Mutating a minibinder against a Rieske domain

A phenylalanine at the start of a strand, next to a loop bearing proline, serine and histidine, marks this site on a Rieske domain-containing protein from Caenogastropoda. The binder is a helical chain of 94 residues. All structures and outcomes here are model predictions, untested by experiment.

Target: MSDTDESLSWFEVGTVEELKGQQCRRLYTPSKQYLALFCVKGSEFYATSAQCPHASGPLDQGDIEDMGNDTYLLTCPSHFYRFDLKTGVSTTGLKLKTYPTEVRDGKVFVKAPELVSIKSIKPLT

Starting binder: SSLEERLRYIDRIMHRFQRELRRRLREFVRRNDPSEEELIEFARNFVREFFERVIAEAPEFAAELREMREAATRFLVRKIIRYRSRGLSDLWLQ

Co-folded model of the target and the binder:
Amino acid sequence: MSDTDESLSWFEVGTVEELKGQQCRRLYTPSKQYLALFCVKGSEFYATSAQCPHASGPLDQGDIEDMGNDTYLLTCPSHFYRFDLKTGVSTTGLKLKTYPTEVRDGKVFVKAPELVSIKSIKPLT
Amino acid sequence: SSLEERLRYIDRIMHRFQRELRRRLREFVRRNDPSEEELIEFARNFVREFFERVIAEAPEFAAELREMREAATRFLVRKIIRYRSRGLSDLWLQ
């Protein structure tokens, strides 16, 4: 389930230079099932659901702590549960949905089930 | 007892935490226009006082609640250092 890329497409979300200045940010979607984009070390990008699996807390407003040994923990602001940023694994048994990211030619891409953007998306036509 | 019961309890406690934090933080910021140090002191005191109460109410959850206290303190202090009151604003001030 978590390892399939069914119904996923690549979307460009910005340049590294543009995006590296903010550790956590929201990726807006038409469905309002938002994702979150994270930057560590100024050049590594990770993407997850923006909704914490415990109670839908806003992970795009979370905190990333570098624990050493190439481990980053994402903390949800609602219940302060922590997830491995790379795998989505937590000590509670709940797993955070993660999405593939790539950097190509100085641009950041996220593989997502629908359009994602760092700018809000108006649902009206 | 059951995992579901424990999760429901934790959810209820954290709903109280969020509501109380929002209320007291808004008043503190409004009244005092606090410095970074004052915000950190407020955050540490709030978290300590809140968790002392809820641990006393439900000592059978003390281990989980102490872990949450540590995580909450670390989260709030790190947000304050990075963003001052603005880091707390989107979550608790407005």

Initially, the binder's first helix lies against the target's Pro77 to Phe80, while its third spans the target's Phe80 and Gln61 to Glu65. Every mutation is in the binder, and each mutant is compared with the running best, initially the starting design.

Would methionine in place of Leu7 and aspartate in place of His15 help or hurt the interaction?

Result: Help, by prediction, and both are carried forward. On the first helix, position 7 merely trades a glancing touch of the target's Tyr81 for one of His54. Asp15 hydrogen-bonds to the target's His79, where His15 had no steady contact, and the binder's Asp11 switches from His79 to His54. Engaging both histidines may explain the gain.

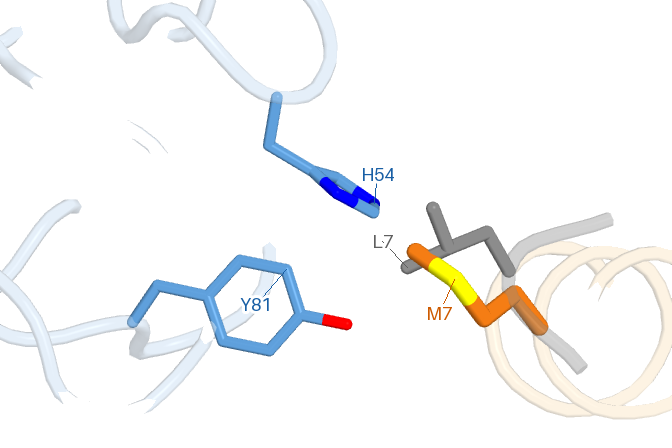
Methionine in place of Leu7 near the target's His54 and Tyr81, with the old side chain gray, the new orange and target residues blue. In every panel, a dashed line is a polar contact in that particular model; the text follows the consensus of the predictions, so the two can differ.

Does lysine in place of Gln18, with serine in place of Arg74, sacrifice binding strength?

Result: Yes, predicted strength falls sharply. Gln18 hydrogen-bonds to the target's backbone at Pro77 and Ser78, whereas lysine only grazes Ser78. On the third helix, Arg74's salt bridge to the target's Glu65 becomes a hydrogen bond from serine. Either loss could matter.

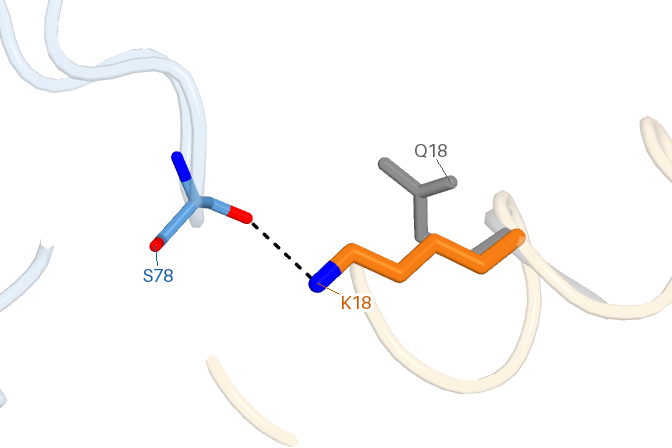
Lysine in place of Gln18 by the target's Ser78, with the old binder laid onto the new pose.

If methionine in place of Phe75 and glutamate in place of Arg78 were adopted, would they be worth keeping?

Result: No, predicted binding declines steeply, with no reliable placement of the binder. Phe75 had rested on the target's Gly62, Asp63, Thr75, Pro77 and Phe80. Arg78 had paired with the target's Asp63 and bonded to the Ile64 backbone; glutamate there probably repels Asp63.

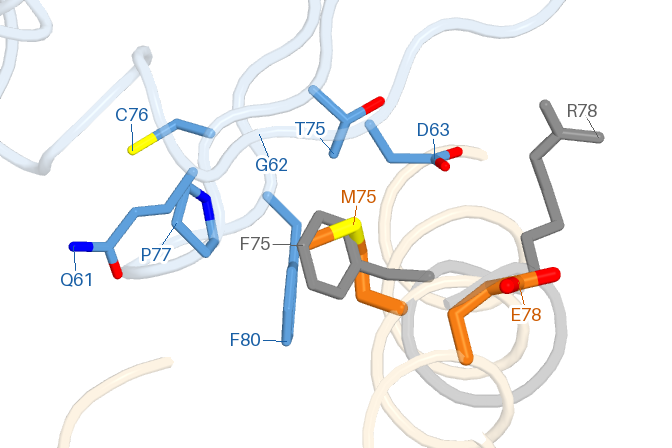
Methionine in place of Phe75 and glutamate in place of Arg78, with the target's Asp63, Pro77 and Phe80.

Would a mutant with arginine in place of Leu3, leucine in place of Met7 and leucine in place of Met68 lose grip on the target?

Result: No, its modelled grip tightens, and it becomes the running best. Position 3 makes no steady contact either way, and the restored Leu7 brushes the target's Tyr81. Met68 lay against the target's His79, while leucine only skims His79 and Phe80. These contacts do not explain the gain.

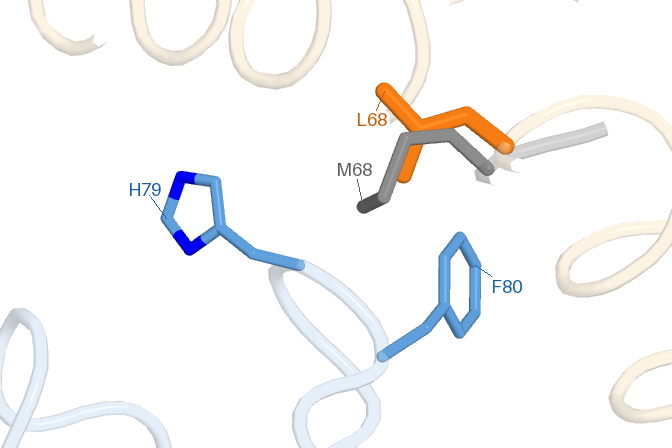
Leucine in place of Met68 beside the target's His79 and Phe80.

Is my colleague correct that arginine in place of Glu27, with serine in place of Arg74, binds more poorly than the running best?

Result: Yes, far more poorly in the prediction. Neither residue at position 27 steadily touches the target. Ser74, short and uncharged, gives up the salt bridge to the target's Glu65 and forms nothing lasting instead, making it the likelier cause.

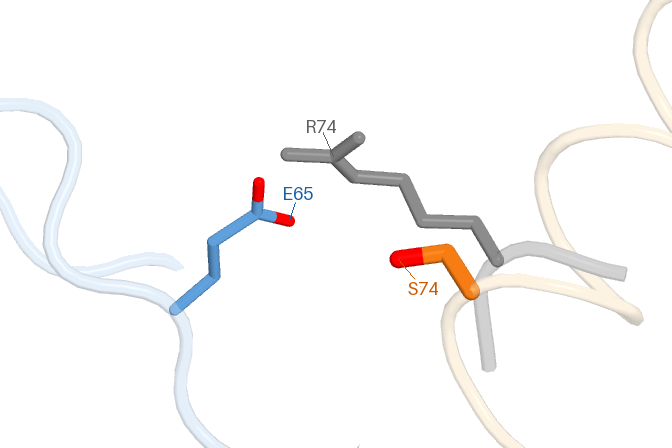
Serine in place of Arg74 opposite the target's Glu65.

Would lysine in place of Gln18, arginine in place of Glu27 and serine in place of Arg74 together help or hurt?

Result: Hurt, and badly, according to the model, which cannot settle on a bound arrangement. Removing both Gln18's backbone bonds and Arg74's salt bridge plausibly weakens the hold of two helices at once.

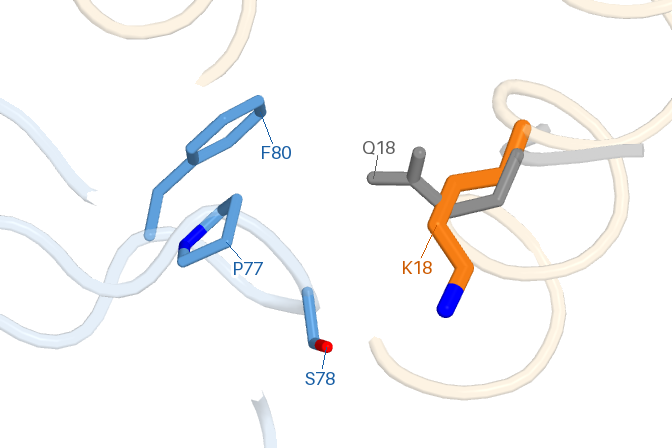
Lysine in place of Gln18 with the target's Pro77, Ser78 and Phe80.

Does lysine in place of Gln18, with glycine in place of Asp33, sacrifice strength?

Result: Yes, computed strength drops greatly, even with Arg74 intact. Loop position 33 has no steady target contact before or after. Lys18 again loses the bonds to the target's Pro77 and Ser78, suggesting that glutamine's amide suits this backbone, although glycine could also unsettle the binder.

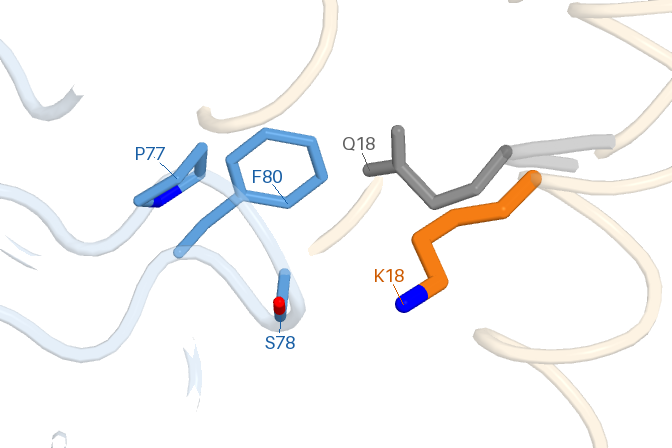
Lysine in place of Gln18 near the target's Pro77, Ser78 and Phe80.

Would valine in place of Ile10 and alanine in place of Leu91 be worth adopting?

Result: No, expected binding is much weaker. Position 10 stays off the interface. Leu91, in the binder's tail, had leaned on the target's Gln61, which the smaller alanine fails to hold. That may be the cost, despite a new salt bridge from the binder's Arg82 to the target's Asp63.

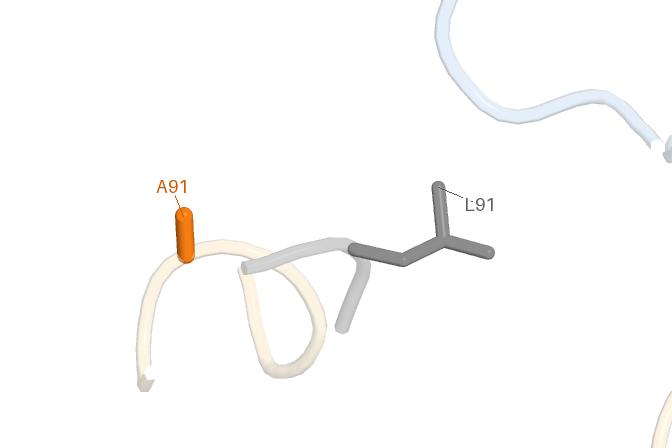
Alanine in place of Leu91, with the old binder laid onto the new pose and no target residue close enough to draw.

Would valine in place of Arg82 and tyrosine in place of Arg86 loosen the grip?

Result: Yes, the predicted grip loosens greatly. Late in the third helix, Tyr86 packs against the target's Gln22, which Arg86 only brushed, but Val82 scarcely reaches the target's Gln23, where arginine had rested. Losing length and charge at 82 may outweigh the added packing.

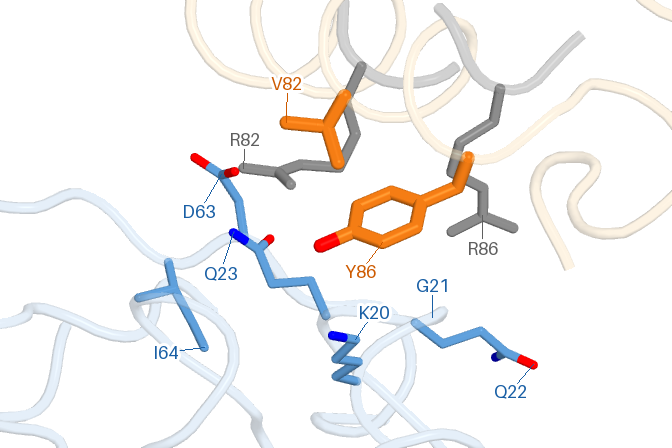
Valine in place of Arg82 and tyrosine in place of Arg86, with the target's Gln22, Gln23 and Asp63.

My colleague expects poorer binding with glutamate in place of both Arg78 and Arg82. Does the model agree?

Result: Yes, predicted binding is far poorer, and no trustworthy complex emerges. Arg78 had lain across the target's Asp63 and Glu65, and Arg82 against its Gln23. Two carboxylates facing this acidic strand would presumably be repelled.

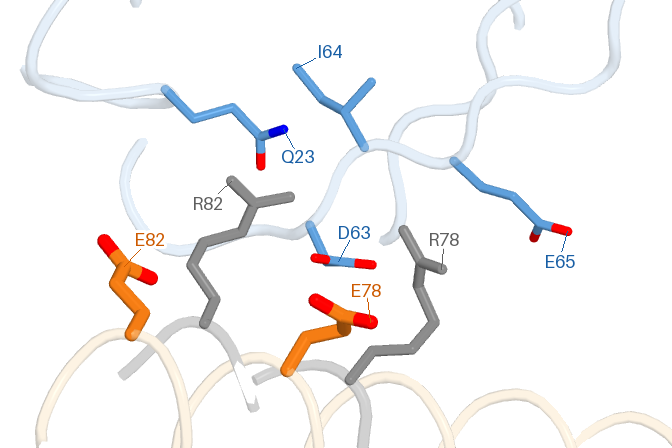
Glutamate in place of Arg78 and Arg82, with the target's Gln23, Asp63 and Glu65.

Would serine in place of Ala71, leucine in place of Phe75 and phenylalanine in place of Arg78 help or hurt?

Result: Hurt, severely in the prediction, leaving the binder's position uncertain. Ala71 and Phe75 had both packed against the target's Phe80; serine is more polar, and leucine lacks the broad ring. Phenylalanine at 78 cannot form a salt bridge with the target's Asp63. Any of these could contribute.

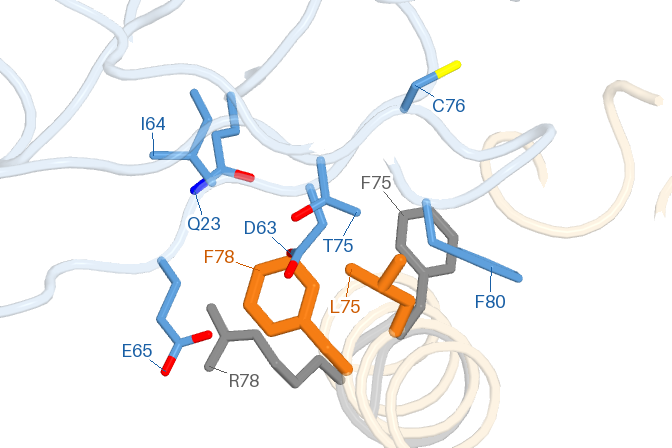
Leucine in place of Phe75 and phenylalanine in place of Arg78 near the target's Asp63 and Phe80, with the mutant laid onto the earlier pose.

Does valine in place of Ile10, with glutamate in place of Arg86, sacrifice strength?

Result: No, predicted strength improves, and both join the running best. Val10 makes no steady contact. Where Arg86 grazed the target's Gln22, Glu86 packs against it and hydrogen-bonds to the Gln23 backbone. The binder's Arg82 gains bonds to the target's Gly62 backbone and Asp63. These additions seem to outweigh several lost contacts, including Leu91's with the target's Gln61. Since Val10 also appeared in a much weaker mutant, Glu86 is the likelier contributor.

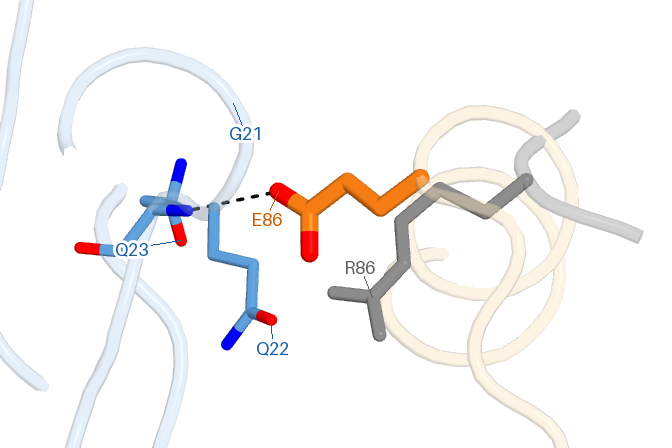
Glutamate in place of Arg86 beside the target's Gly21, Gln22 and Gln23.

Would methionine in place of Arg82 and glutamate in place of Gln94 be worth keeping?

Result: No, modelled binding declines a great deal. Arg82 had bonded to the target's Gln23, Gly62 and Asp63; methionine, long but nonpolar, only skims Gln23 and Asp63. The terminal Gln94 had held the target's Gln61, and Glu94 lets go. Packing on the target's Gln22 also disappears, so the binder's whole end appears looser.

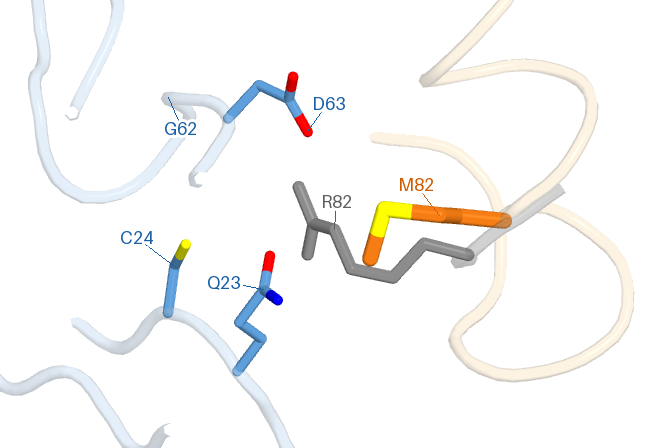
Methionine in place of Arg82 with the target's Gln23, Gly62 and Asp63.

Would a mutant with isoleucine in place of Leu7, leucine in place of Ala72 and methionine in place of Phe75 lose grip?

Result: Yes, its computed grip is far weaker. Position 7 still brushes the target's Tyr81, and position 72 still meets its Phe80. Met75 keeps the target's Asp63 and Phe80 but loses Gly62, Thr75 and Pro77, and the binder's Arg78 loses its backbone bond. A flexible chain probably covers this surface less well than a ring, though Leu72's bulk may contribute.

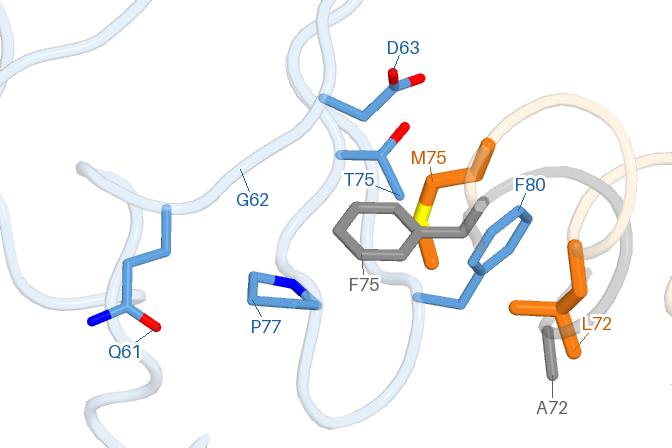
Leucine in place of Ala72 and methionine in place of Phe75, with the target's Asp63, Pro77 and Phe80.

Is it true, as my colleague thinks, that valine in place of Asp11, with tyrosine in place of both Phe75 and Arg78, binds more poorly?

Result: Yes, predicted binding is much poorer, with no dependable docked structure. Asp11 had rested on the target's His79. Tyr75 keeps a ring but adds a hydroxyl that may not fit, while Tyr78 lacks the charge to pair with the target's Asp63. Their effects cannot be separated.

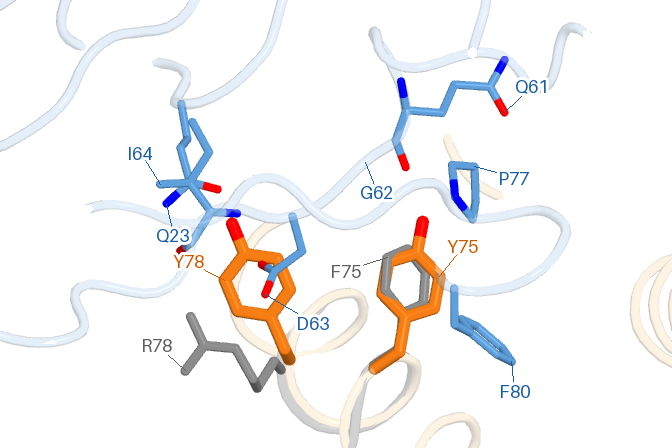
Tyrosine in place of Phe75 and Arg78 near the target's Asp63, Pro77 and Phe80, with the mutant laid onto the earlier pose.

Would isoleucine in place of Met14 and lysine in place of Gln18 help or hurt?

Result: Hurt, by a wide predicted margin. Met14 reaches the target's His79 and Phe80, but the shorter, branched isoleucine meets only His79. Lys18 bonds to the target's Pro77 backbone but merely packs on Ser78. Every mutant containing Lys18 fares badly, which casts suspicion on it, although it never appears alone.

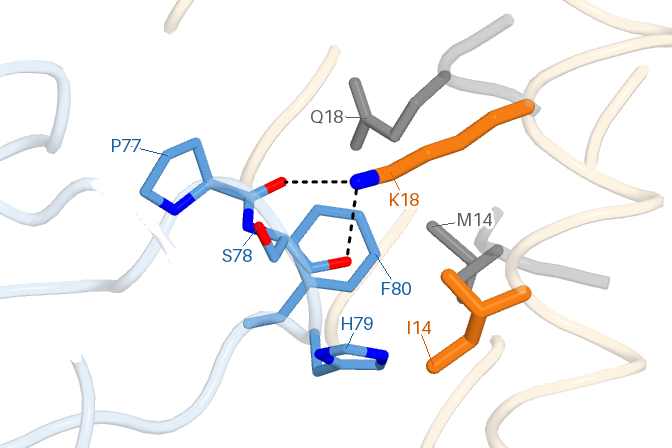
Isoleucine in place of Met14 and lysine in place of Gln18, with the target's Pro77, Ser78, His79 and Phe80.

The best design overall carries Arg3, Val10, Asp15, Leu68 and Glu86. It is predicted to bind far better than the start, with a confidently modelled interface.

Final binder: SSREERLRYVDRIMDRFQRELRRRLREFVRRNDPSEEELIEFARNFVREFFERVIAEAPEFAAELRELREAATRFLVRKIIRYRSEGLSDLWLQ

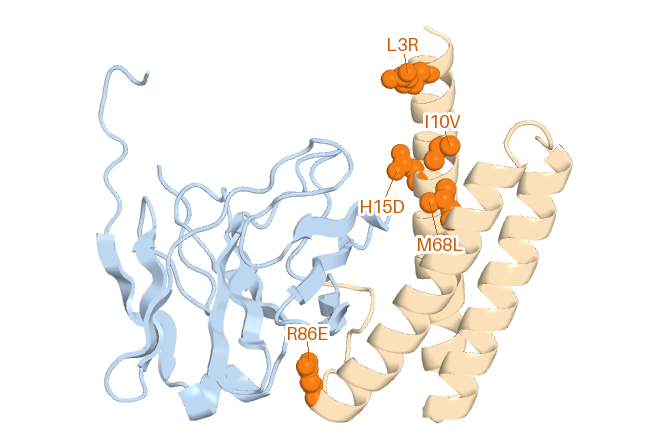
The final complex, with the target pale blue, the binder pale orange and side chains that differ from the start as orange spheres.

Although every mutant combines several mutations, a pattern emerges. The predictions favor nonpolar cover for the target's Phe80: phenylalanine at binder position 75, methionine at 14 and alanines at 71 and 72. They favor binder arginines at 74, 78 and 82 facing the target's Asp63 and Glu65, glutamine at 18 for its Pro77 and Ser78 backbone, and glutamate at 86 beside its Gln22 and Gln23. They disfavor replacing those arginines with acidic or neutral residues, exchanging Phe75, putting lysine at 18, and altering the tail's Leu91 to alanine or Gln94 to glutamate.